Q: The target is thiosulfate sulfurtransferase (rhodanese) from Enterobacteriaceae: MSTSFFVAADWLAEHIDDPEIQIIDARMAPAGQEALRDMAAEYRAGHVPNALFFDIEALSDHTSPLPHMMPRAEAFAVAMRELGVCSDKHLVVYDEGNLFSAPRAWWMLRTFGVEKVSILAGGLEGWRRDETAAGTRDAGGGRRGIRRAVRSSTN

The starting design is a 66-residue minibinder: VIKEKIKFLKKLKKKANKKAKKFIKYIIKELKKFEKLEEENPELDIIFERLFAYRIILIKKIIKSR

Predicted complex (target, then binder):
Amino acid sequence: MSTSFFVAADWLAEHIDDPEIQIIDARMAPAGQEALRDMAAEYRAGHVPNALFFDIEALSDHTSPLPHMMPRAEAFAVAMRELGVCSDKHLVVYDEGNLFSAPRAWWMLRTFGVEKVSILAGGLEGWRRDETAAGTRDAGGGRRGIRRAVRSSTN
Amino acid sequence: VIKEKIKFLKKLKKKANKKAKKFIKYIIKELKKFEKLEEENPELDIIFERLFAYRIILIKKIIKSR
């Protein structure tokens, strides 16, 4: 079920190649795990199809001694251009599914003028769970042909 | 939810060190921008709860760093 602020994995899968939608991977290592996790490497290892990596830590204002301050508008605009993010599209933000970092990315995007921003309900974990369930159902008999075509197009 | 979090932050600010006070004031200012949006859209409560929880973690780091 999709709302103005949350979208379901099923909805996103149906719209995965919609040119008016951009998907944002906003995973961030939880506090205390920063040395153990490399979120950029995890993004390269796997992400929702077409997702762009939104590095919250790199996008924070490092000229301030306070942690995770909002970046200057000019710096944010440069970073979004480098990522290819278009502020007039529907941005769908996700994290692992724990809502640890997607709300921060949502907040940043809204603050700098993106009006249509949603969070993927269930995050990457929920996306992968649905993907596995779809594959499992597809494995039982003649349903493979239809599911294979759909799965190929969602990459 | 935002009004409750601001109330809590104001109490926390009274006992915070100088660096944490500055950060808390900044957080309150950010939250106030979304009071109307939250009032009009209750589904956002979970987003603001999570945003607040993360900010508490950051405040604790500032206090420990002194």

How does it sit?

A: All structures and effects on binding here are model predictions, untested by any assay. The binder's second and third helices lie across the target's P65 to M70 loop and the helical surface bearing P103, R104, W106, W107 and R110. The turn between them meets the target's F5.

Q: The first round changes the binder's E30M, F34L and E43V. E30 rests on the target's W107, F34 on W106, W107 and R110, and E43 on F5. What happens?

A: The design ranks about the same, so the starting design remains the parent sequence, the best so far, on which the next changes are made. M30 and V43 keep the same partners, while the smaller L34 reaches only the target's W107. Added nonpolar surface may offset the lost ring contacts.

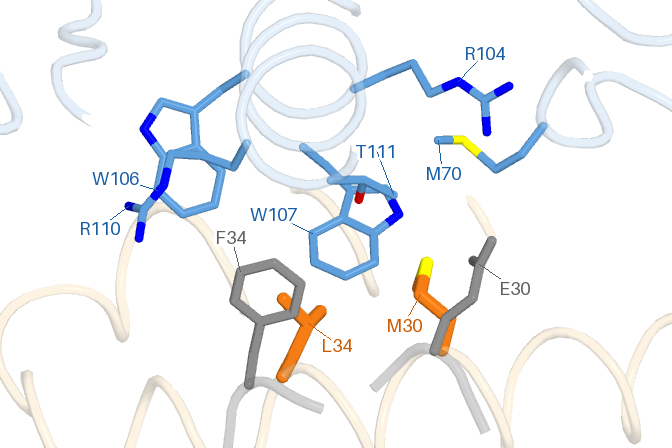
Binder changes F34L and E30M by the target's W106, W107 and R110, with old side chains gray, new ones orange and target residues blue. The close-ups each come from a single predicted structure, whose polar contacts are dashed; a bond that most other predictions lack is treated as absent in the text.

Q: What about R55W? The binder's R55, in the third helix, lies close to the target's R104.

A: It is expected to enhance affinity and joins the parent sequence. W55 packs against the target's W107, so the likely benefit is twofold: repulsion between two positive charges goes, and an aromatic contact appears. Elsewhere, binder E43 gains a hydrogen bond to the target's F5 backbone, while binder K61 loses its salt bridge to the target's E34.

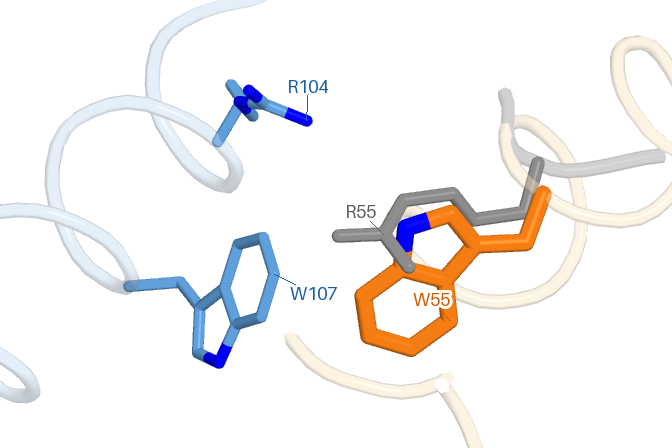
Binder change R55W by the target's R104 and W107.

Q: Binder F23, in the second helix, sits against the target's L66 and M69. How does F23Y fare?

A: The modelled interface is no better or worse, and F23 stays. Tyrosine keeps both contacts and hydrogen-bonds to the target's P67 backbone, and the binder's K61 salt bridge returns. The new bond may only repay the cost of taking the hydroxyl out of water.

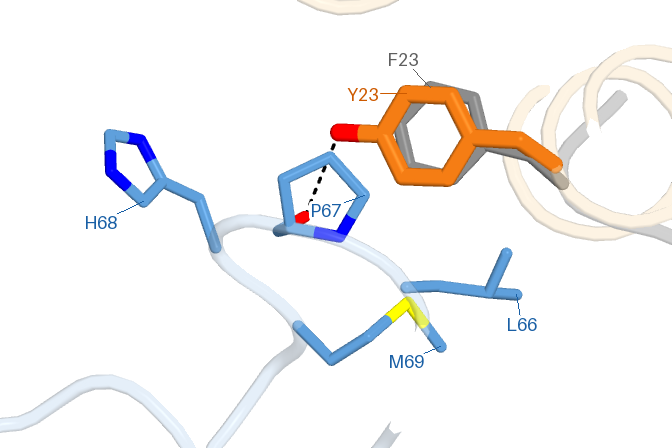
Binder change F23Y by the target's L66, P67 and M69.

Q: Next come K32R, L58S and I62V. Binder K32 has no lasting contact, L58 touches the target's P67 and H68, and I62 touches L66 and P67.

A: The ranking hardly moves, and none is kept. R32 is also uninvolved, S58 only grazes the target's P67, and V62 retains both partners. This end of the third helix seems to tolerate smaller side chains.

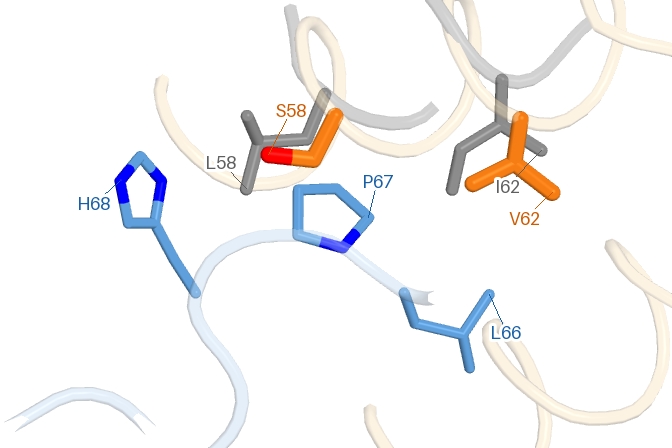
Binder changes I62V and L58S by the target's L66, P67 and H68.

Q: And Y26M, E30N and Y54F? Binder Y26 contacts the target's M69, M70 and W107 and hydrogen-bonds to the M70 backbone. E30 touches W107, and Y54 lies against M28 and H68, hydrogen-bonding to the latter.

A: Together they are computed to be neutral, leaving the parent sequence as it is. M26 loses steady contact, N30 stays on the target's W107, and F54 packs against H68 and R104. Both tyrosine hydrogen bonds vanish, so neither appears essential here.

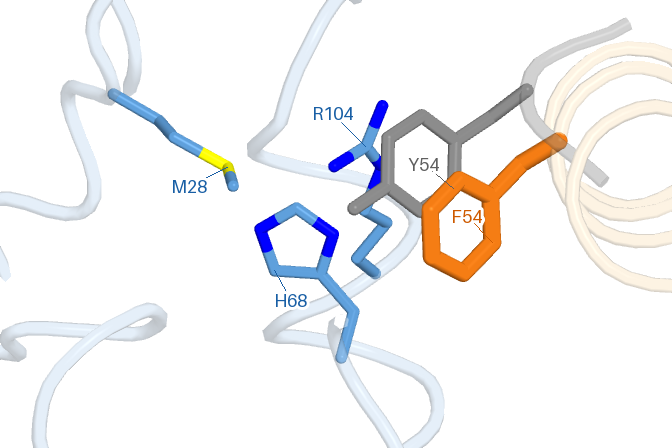
Binder change Y54F by the target's M28, H68 and R104.

Q: Now E43W and I46F. In the binder's turn, E43 touches the target's S4 and F5 and hydrogen-bonds to the F5 backbone. I46, just beyond, meets F6.

A: The modelled interface deteriorates, and both are dropped. W43 merely brushes the target's F5 and F6, without the hydrogen bond, and F46 still meets only F6. The larger rings seem to find little extra to grip, though either change could be responsible.

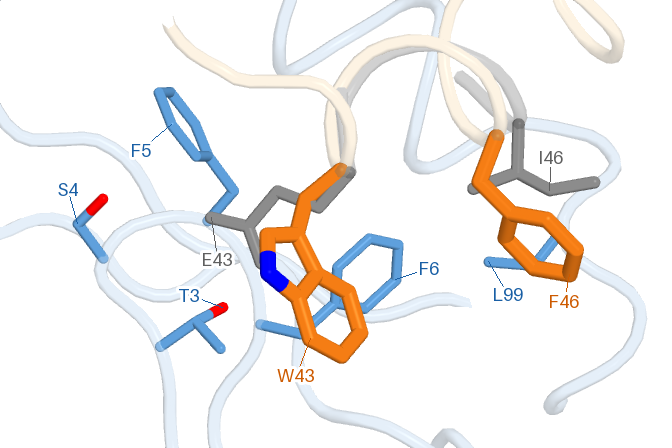
Binder changes E43W and I46F by the target's S4, F5 and F6.

Q: What of V1M with I62V? Binder V1 makes no steady contact, and I62 rests on the target's L66 and P67.

A: This pair ranks higher, and both enter the parent sequence. M1 has no steady contact either, and V62 keeps the same partners. Binder K22 now reaches the target's L66, and F23 reaches P67, perhaps reflecting a closer fit. The contacts don't clearly explain the gain, since I62V was also part of an earlier neutral set.

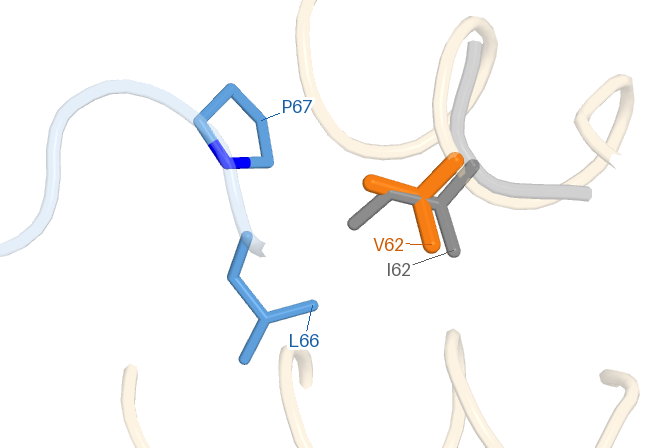
Binder change I62V by the target's L66 and P67.

Q: How does Y54F do alone? Binder Y54 packs against the target's M28, H68 and F100, with its hydrogen bond to H68.

A: Predicted affinity is essentially unchanged, so tyrosine stays. F54 holds all three contacts and adds the target's R104, suggesting that the ring matters more than its hydroxyl.

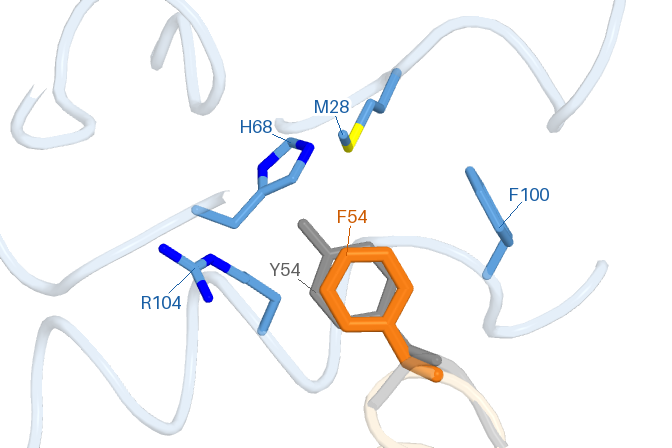
Binder change Y54F by the target's M28, H68, F100 and R104.

Q: The next round combines L37R, L44K and F48A. Binder L37 only skims the target's F5, W106 and R110, while L44 packs against F5 and W106, and F48 against W106.

A: The modelled interface improves greatly, and all three are carried forward. K44 and A48 have no steady contact, but R37 lies on the target's W107 and hydrogen-bonds to the R110 backbone. Binder K33 also reaches W107, E30 now hydrogen-bonds to it, and E38 meets W106.

Arginine suits such a spot, as it can lie along an aromatic ring while donating hydrogen bonds. Removing the binder's bulky F48 may also let the second helix settle differently, but no single change can take the credit.

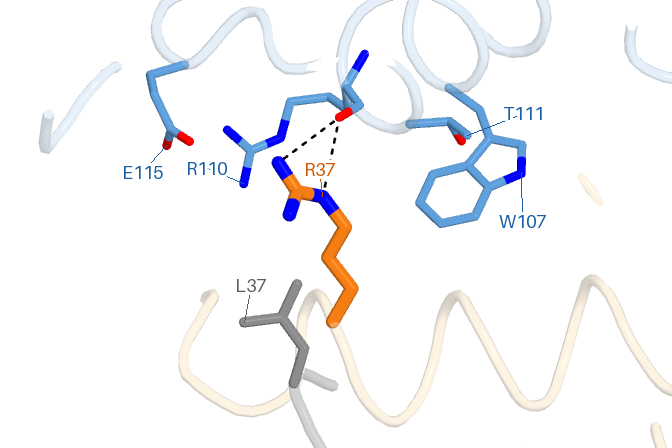
Binder change L37R by the target's W107 and R110, with the old binder laid onto the new pose.

Q: Then E30I and Y54D? Binder E30 has that hydrogen bond to the target's W107. Y54 hydrogen-bonds to H68 and packs against H68, F100 and R104.

A: The design ranks far lower and is discarded. The model cannot place it with confidence, so there are no new contacts to interpret. Replacing a large ring with a short, charged side chain among bulky neighbors is a plausible cause, though E30I also removes a hydrogen bond.

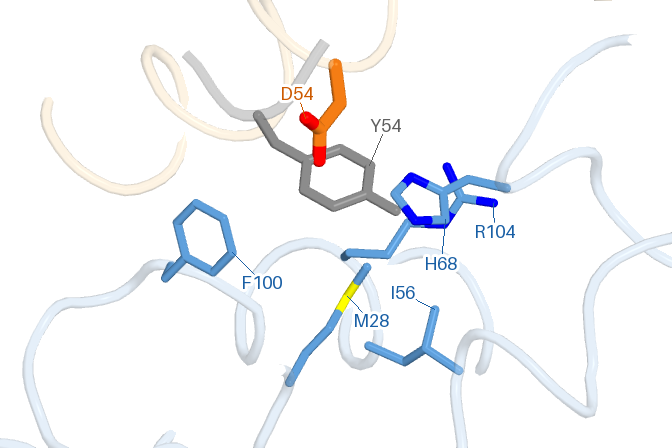
Binder change Y54D by the target's H68, F100 and R104.

Q: F23Y returns, with N41D. Binder F23 now touches the target's L66, P67 and M69, and N41, in the turn, grazes W106.

A: The result is level with the parent sequence, which stands. Y23 again hydrogen-bonds to the target's P67 backbone. D41 meets F5, while binder E43 loses its bond to the F5 backbone, so small gains and losses may cancel.

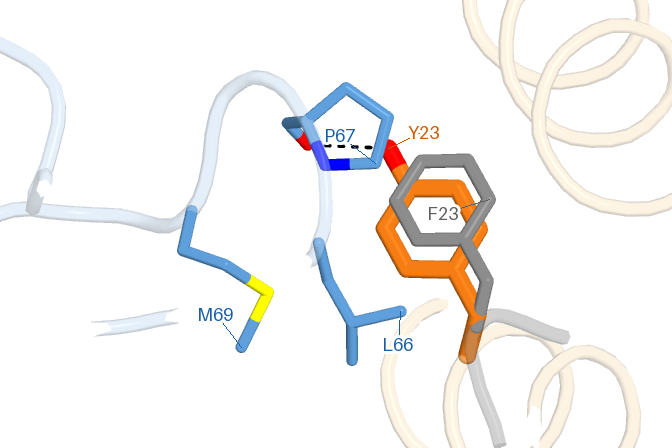
Binder change F23Y by the target's L66, P67 and M69.

Q: What about K44L, restoring the original leucine? Binder K44 has no steady partner.

A: It is computed to be neither favorable nor unfavorable, and lysine stays. L44 regains the target's F5 and W106 to no evident benefit. That suggests the earlier large gain owes more to L37R, F48A or both.

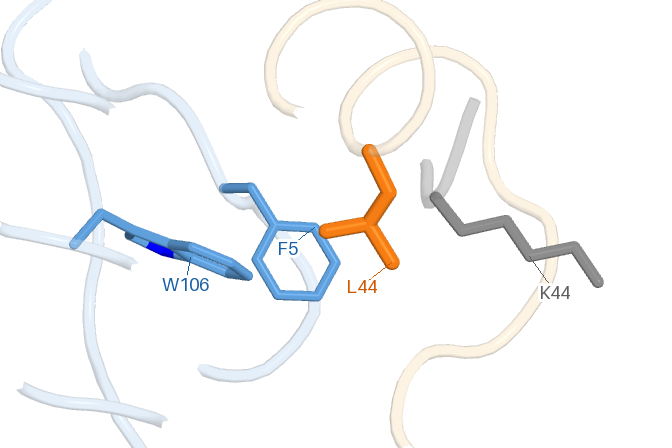
Binder change K44L by the target's F5 and W106.

Q: Consider Y26F, E30Y and E43F. Binder Y26 touches the target's M69 and hydrogen-bonds to the M70 backbone. E30 bonds to W107, and E43 to both S4 and the F5 backbone.

A: These are expected to reduce affinity and are not kept. The pose shifts: F26 meets the target's L66 and M69, Y30 moves to M69, and F43 nestles among F5, F6, P103, W106 and I119. All those hydrogen bonds disappear, and binder K19 and K22 leave the target's L66. The new packing apparently cannot make up for this.

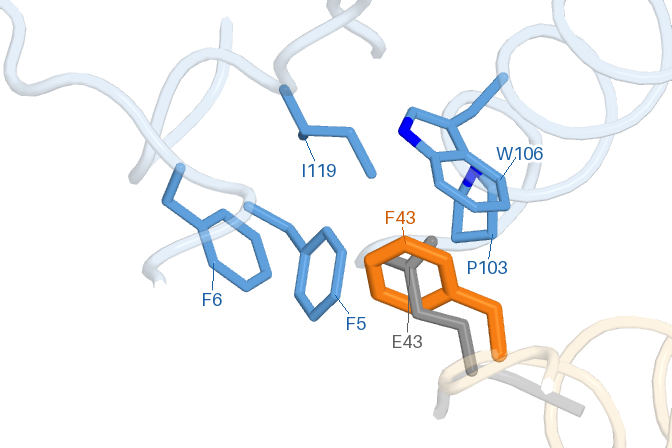
Binder change E43F by the target's F5, F6, P103, W106 and I119, with the old binder laid onto the new pose.

Q: How about E38L with Y54F? Binder E38, in the second helix, rests on the target's W106 and forms a salt bridge with R110. Y54 touches H68, F100 and R104, bonding to H68.

A: The pair is computed to be strongly unfavorable, so the parent sequence holds. L38 keeps the target's W106 but cannot form the salt bridge, and neighboring binder R37 loses its hold on W107 and R110. F54 meets the target's M28, F100 and R104, leaving H68. Since Y54F alone was neutral in an earlier parent sequence, E38L is the likelier cause.

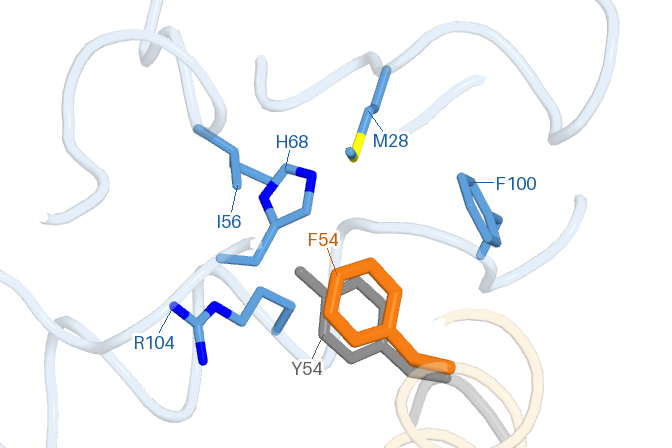
Binder change Y54F by the target's M28, H68, F100 and R104.

Q: And E38L with E43H and I57L? Binder E38 contacts the target's W106 and R110, E43 bonds to S4 and F5, and I57 touches F100.

A: The modelled interface deteriorates sharply, and none is adopted. L38 stays on the target's W106, H43 touches F5 without hydrogen bonds, and L57 keeps F100. Binder F34 loses W106, and R37 loses W107. The missing salt bridge is again a suspect, possibly compounded by E43H.

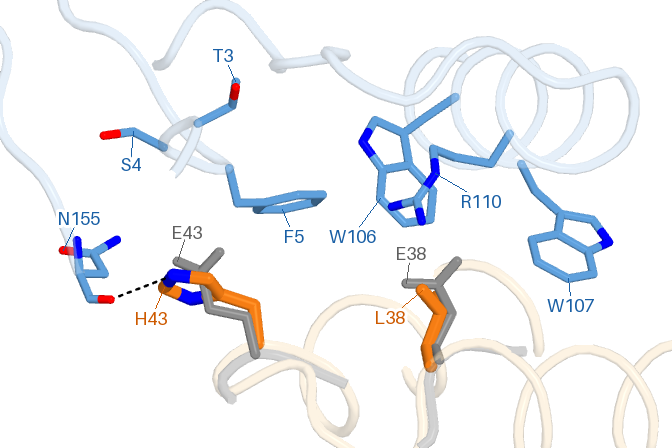
Binder changes E43H and E38L by the target's S4, F5, W106 and R110.

Q: What happens with F23L, E38W and W55E? Binder F23 lies on the target's L66, P67 and M69, E38 touches W106 and pairs with R110, and W55 packs against W107.

A: This design ranks much lower and is set aside. L23 loses the target's M69. W38 touches F5, W106 and R110 but has no charge to pair with the arginine. E55 leaves W107 for H68 and a salt bridge with R104, while binder Y54 loses its H68 bond and R37 its W107 contact. The new charge pair seems a poor trade for the old one and the tryptophan packing, though the changes cannot be separated.

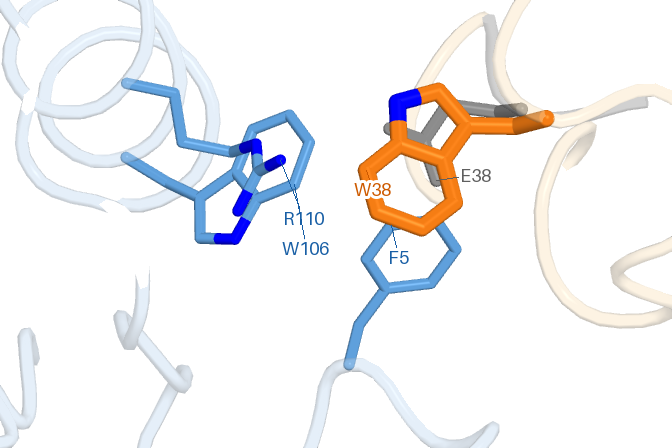
Binder change E38W by the target's F5, W106 and R110, with the old binder laid onto the new pose.

Q: Which design is best overall?

A: The one carrying V1M, L37R, L44K, F48A, R55W and I62V, which ranks far higher than the start and has a confidently predicted interface: MIKEKIKFLKKLKKKANKKAKKFIKYIIKELKKFEKREEENPEKDIIAERLFAYWIILIKKVIKSR

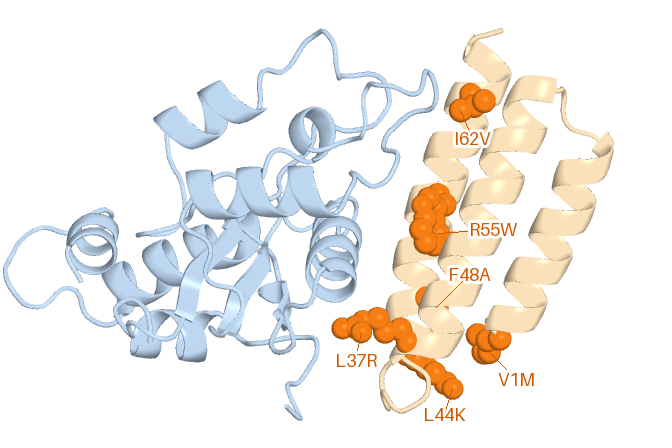
The whole final complex, with the target pale blue, the binder pale orange and side chains that differ from the start as orange spheres.

Q: What does this target want from a binder?

A: The predictions favor surrounding the target's W106, W107 and R110 with both packing and polar contacts. On the binder, that means tryptophan at 55 in place of a positive charge near the target's R104, and arginine at 37 alongside a small residue at 48, two changes only seen together. Glutamate at 38 supplies the salt bridge to the target's R110. Every design without it ranks far lower, although each has other changes too.

The predictions also favor an aromatic ring at binder position 54, against the target's H68, F100 and R104, and glutamate at 43, bonding to S4 and F5. Phenylalanine or tyrosine serves at binder position 23 on the target's L66 to M69 stretch, and position 44 accepts lysine or leucine. The changes to avoid, judging from combined rounds, are nonpolar residues at 38, bulky rings at 43 and aspartate at 54.